The target is UPF0102 protein FB556_1095 from Micrococcaceae, or possibly one domain of it: MTIKPSQHDHTALGRHGEELAAEALAGAGYQILEHNWLASTGEVDVIAYHRHQLVAIEVKTRLGTDFGDPLLSVNALQLRRVQRGLLDYKQAVYPKYAHTSMRVDIVGILVDPNGEITAELLQDVS

The starting design is a 64-residue minibinder: MARVKISKEVRDRILSRIAELFEEALKNGNYEELLPDPDGMTLPELIAYMESIIKNYREAKRRQ

The site combines a target helix, running through A12, L13, H16, E19, L20 and E23, with the strands and loops around L63 and from V111 to L122. The binder's opening loop pairs its backbone with the target's A119 and L121, its first helix lies along the target helix, and its third helix meets the target's P113 loop.

All structures and binding effects described here are computed, and none has been measured. Each round adds one or two mutations to the template, meaning the best design so far, and is judged against it.

Round 1 makes V10N in the first helix, and the mutation is predicted to be neutral. Valine rests against the target's E23, and asparagine keeps that contact while adding a hydrogen bond. The new bond brings no clear advantage, so the template keeps valine.

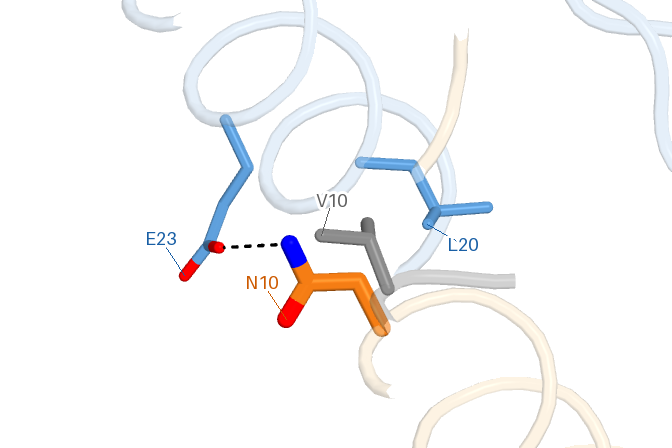
V10N beside target L20 and E23, with the old side chain gray, the new one orange and target residues blue. Only one of the repeated predictions is pictured each time, with dashes for its possible hydrogen bonds; the discussion ignores those that don't recur across predictions.

With I18T, further along the same helix, predicted binding is weaker. Isoleucine sits against the target's L13 and H16, whereas the threonine variant cannot be placed reliably. A smaller, more polar side chain probably covers this patch less well.

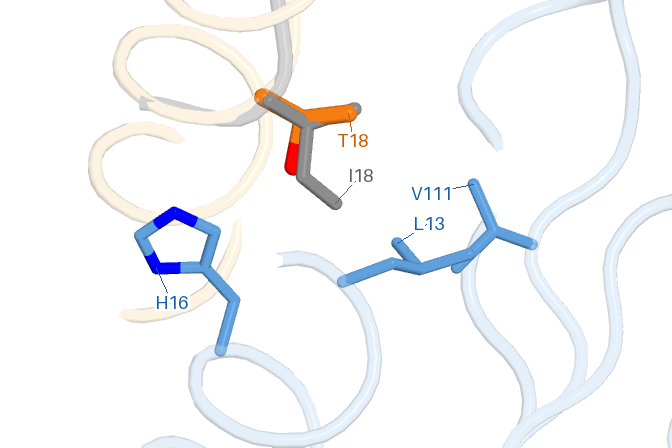
I18T laid onto the earlier design's pose, with target L13, H16 and V111.

K5R+L34K changes the opening loop and second helix, and the design is far less likely to bind, by the model. K5 only grazes the target's A24, as L34 does its T11 and L13, and the variant has no dependable pose. Such light contacts hardly explain the loss. A charge replacing leucine might disturb the binder's own packing, but neither mutation is tested alone.

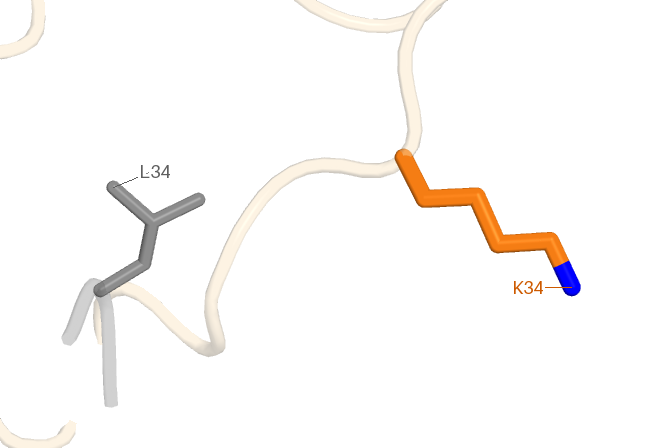
L34K laid onto the earlier design's pose, with no target residue near enough to draw.

Round 4, I6G in the opening loop, is predicted to be deleterious. Isoleucine spans the target's helix and strand, touching L20, I117 and A119. The glycine variant's placement is uncertain, but removing the side chain presumably empties this hydrophobic spot and loosens the loop.

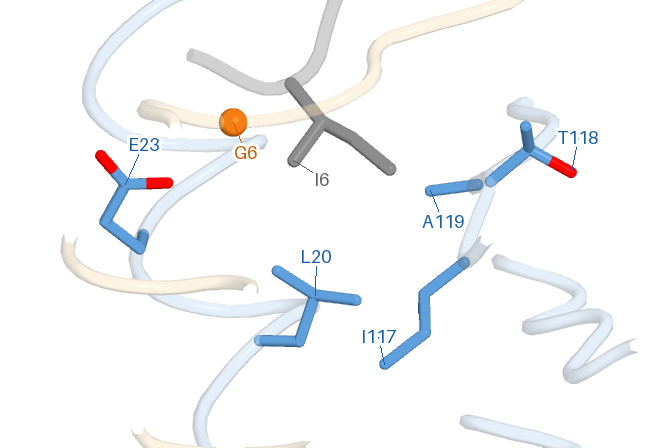
I6G among target L20, E23, I117, T118 and A119.

Next comes L34G+I53H, in the second and third helices, and predicted binding is much weaker. In the template, L34 brushes the target's T11 and L13, and I53 leans on its P113. The variant yields no trustworthy arrangement. Glycine may destabilize its helix, and histidine may be too polar for the surface near proline, though their effects cannot be separated.

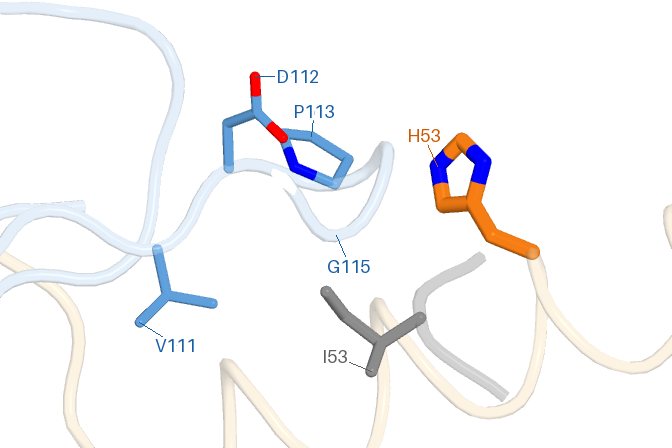
I53H laid onto the earlier design's pose, near target V111, D112, P113 and G115.

Round 6 makes V10T, which is predicted to be beneficial and enters the template. Threonine retains valine's contact with the target's E23 and adds a hydrogen bond to it, while the binder's R3 now reaches the target's T118. Asparagine also bonded to E23 without a gain, so the advantage may lie in combining a hydroxyl with valine's branched shape.

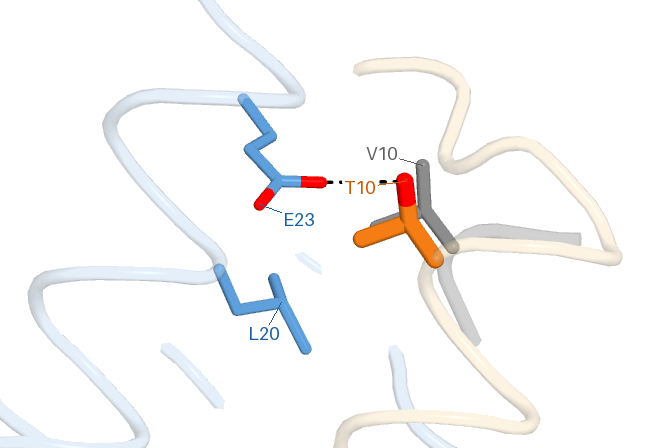
V10T next to target L20 and E23.

L15V+L21Y, both in the first helix, leaves the design far less likely to bind, by the model. Position 15 shifts from the target's G115 to I117, and position 21 keeps the target's A12 but trades L13 for H16. The binder's R13 and I14 both lose the target's E19, and R3 loses the target's T118. This suggests a helix that sits differently, with either mutation possibly responsible.

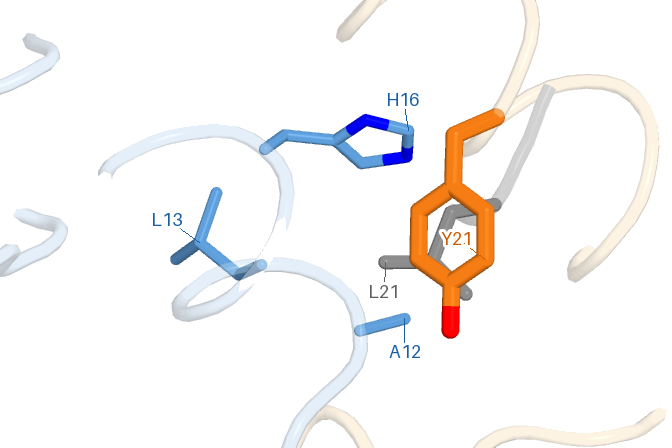
L21Y with target A12, L13 and H16.

In round 8, I53F in the third helix makes predicted binding stronger and is carried forward. Isoleucine touches the target's D112 and P113, while phenylalanine covers V111, P113 and G115 and forms a backbone hydrogen bond with P113. The binder's L15 and I18 also gain contact with the target's I117 and V111, respectively. The large nonpolar ring seems to fill the space beside this loop better.

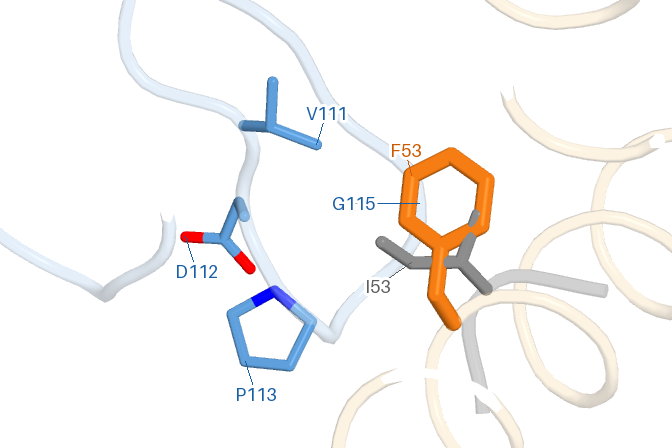
I53F beside target V111, D112, P113 and G115.

The neighboring mutation S52V leaves predicted binding about the same. Serine's hydrogen bond to the backbone of the target's P113 gives way to nonpolar contact with that residue. It looks like an even exchange, and serine stays.

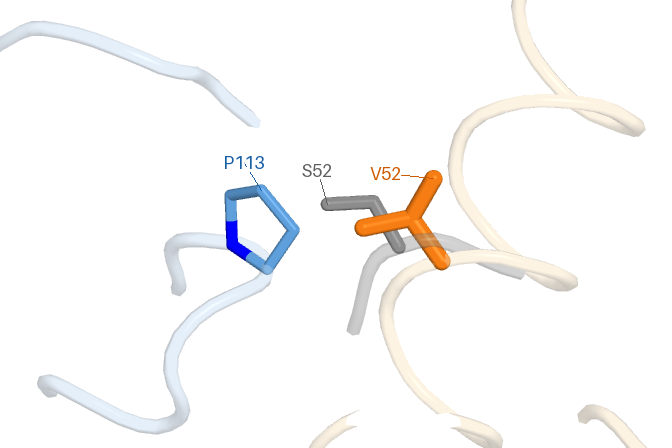
S52V and target P113.

Round 10 makes R17K in the first helix, and the design is more likely to bind, by the model, becoming the template. Both side chains lie against the target's H16 and form a salt bridge with its E19, so the contacts do not explain the gain.

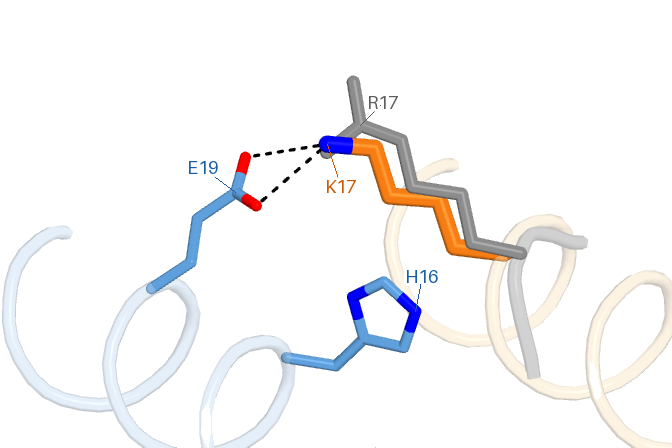
R17K alongside target H16 and E19.

One position along, I18R is predicted to be strongly deleterious. Isoleucine contacts the target's L13, H16 and V111, and arginine gives up L13. The binder also loses the salt bridge from D39 to the target's R62 and the hydrogen bond from Y49 to the target's G64, although N56 gains contacts on the target's P113 loop. A long, charged side chain probably fits this largely hydrophobic patch badly.

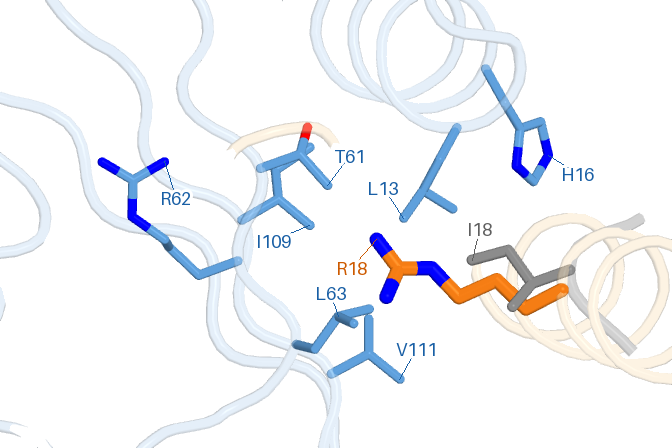
I18R amid target L13, H16, T61, R62, L63, I109 and V111.

With Y49V in the third helix, predicted binding hardly changes, and the template keeps tyrosine. Valine still touches the target's L63 and P113 but loses T65 and the hydrogen bonds to the backbone of G64 and V111. Contacts shift both ways elsewhere, and new ones, such as the binder's F22 against the target's L13, may compensate.

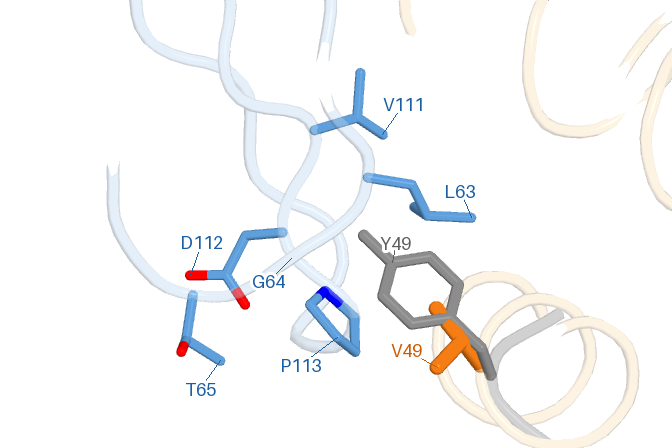
Y49V with target L63, G64, T65, V111, D112 and P113.

Round 13, P36K+P38S in the second helix, is predicted to be beneficial, and both mutations join the template. P36 skims the target's H8, while lysine finds no lasting partner. P38 has none either, and serine just reaches the target's L63. The clearer changes are nearby: the binder's E33 meets the target's T11, and its D37 hydrogen-bonds to T11 and touches the target's L13. Replacing the rigid prolines may let this segment settle closer, though only the pair can be credited.

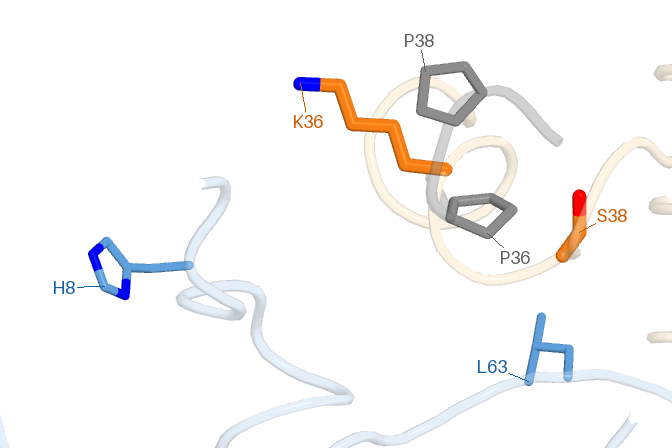
P36K+P38S with target H8 and L63.

In the same helix, E33G is predicted to be neutral and is not kept. Glutamate rests on the target's T11, which glycine scarcely reaches, so that contact appears to contribute little.

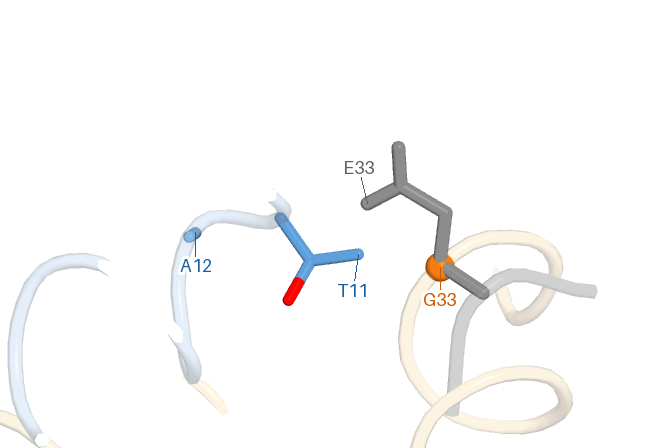
E33G near target T11 and A12.

M1Y, at the tip of the opening loop, leaves the design about as likely to bind, by the model. Methionine touches the target's L72 and E120, while tyrosine touches E120 and L122, and the binder's Y49 loses the target's D112. One leucine partner seems as good as the other, and methionine remains.

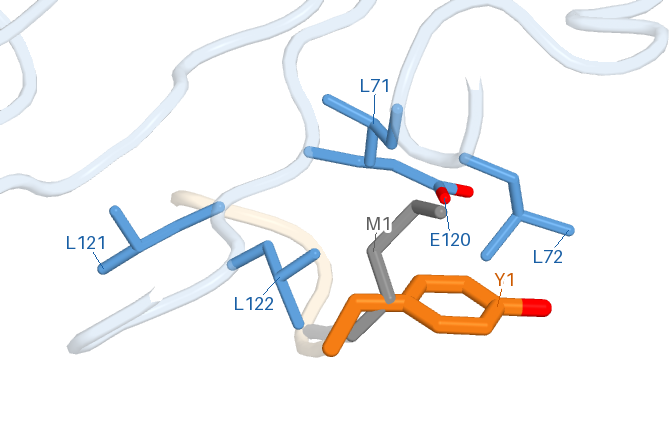
M1Y among target L71, L72, E120, L121 and L122.

Round 16 makes K17A, and predicted binding is essentially unchanged. Alanine keeps contact with the target's H16 but cannot form the salt bridge to E19. The bridge may be worth little, or alanine's preference for helices may offset its loss. Lysine stays in the template.

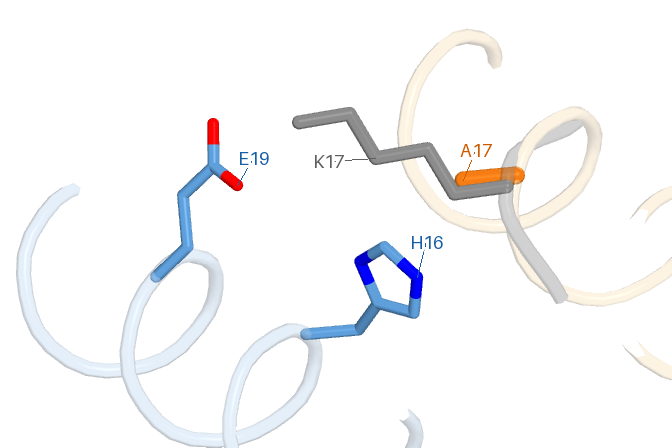
K17A beside target H16 and E19.

A2G+L46Y alters the opening loop and third helix, and predicted binding is weaker. Glycine preserves the backbone hydrogen bond to the target's L121, and tyrosine makes fuller contact with the target's L63 than leucine does. Contacts are gained elsewhere too, so they do not account for the result. A floppier loop or crowding by tyrosine could be the cause.

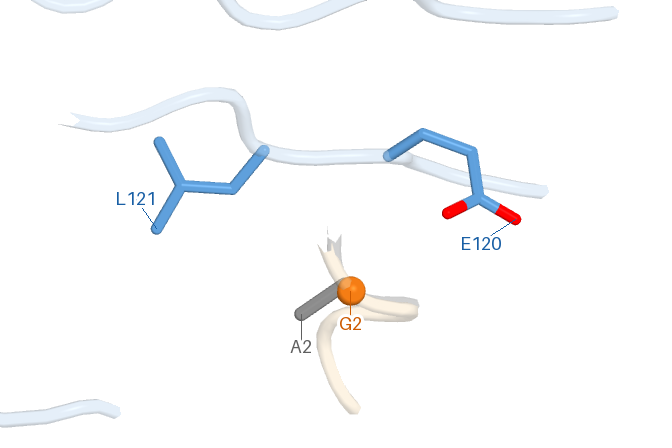
A2G next to target E120 and L121.

R13K, in the first helix, is predicted to be neutral, and arginine is retained. Either side chain forms salt bridges with the target's E19 and E23, which suggests that both ways of supplying a positive charge serve here.

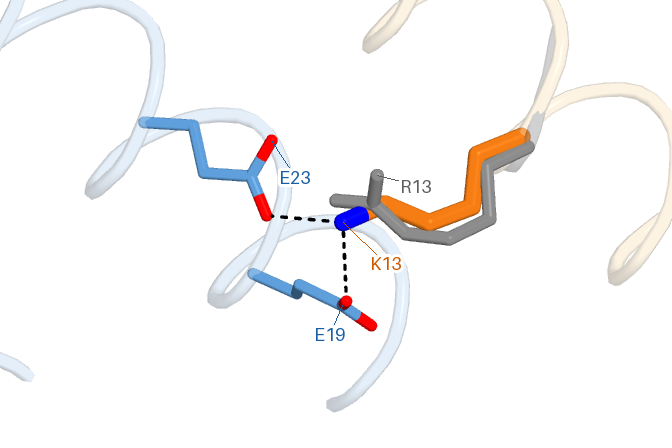
R13K with target E19 and E23.

Round 19 makes I18S, and the design is far less likely to bind, by the model. Isoleucine presses against the target's L13 and V111, which serine only grazes. The binder's R13 and I14 also lose the target's E19, although I14 picks up the target's I117. Like threonine, serine is probably too small and polar for this spot.

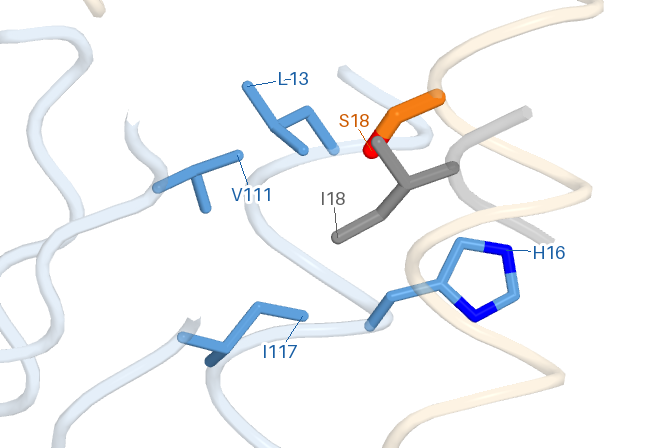
I18S near target L13, H16, V111 and I117.

The best design overall is the template from round 13, carrying V10T+R17K+P36K+P38S+I53F. Its predicted binding is far stronger than the starting design's, and its interface is modelled with confidence.

Its sequence is: MARVKISKETRDRILSKIAELFEEALKNGNYEELLKDSDGMTLPELIAYMESFIKNYREAKRRQ

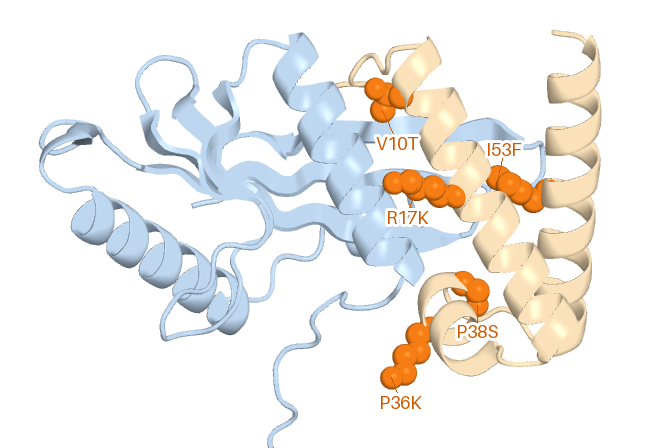
The whole final complex, with the target pale blue, the binder pale orange and side chains that differ from the start as orange spheres.

For this target, the predictions favor hydrophobic side chains between its helix and strands. On the binder, that means isoleucine at 6 against the target's L20, isoleucine at 18 against its L13 and V111, and phenylalanine at 53 beside its P113 loop. Along the target's acidic E19 and E23, they favor threonine at 10 and lysine over arginine at 17, although alanine there does about as well as lysine. They also favor replacing the prolines at 36 and 38 together with lysine and serine. Binder positions 1, 13, 33, 49 and 52 tolerate the substitutions tried.

The predictions argue against glycine at 6 and against polar or charged side chains at 18. They also support keeping the leucines at 15, 21, 34 and 46, more tentatively, since each was changed only alongside another mutation.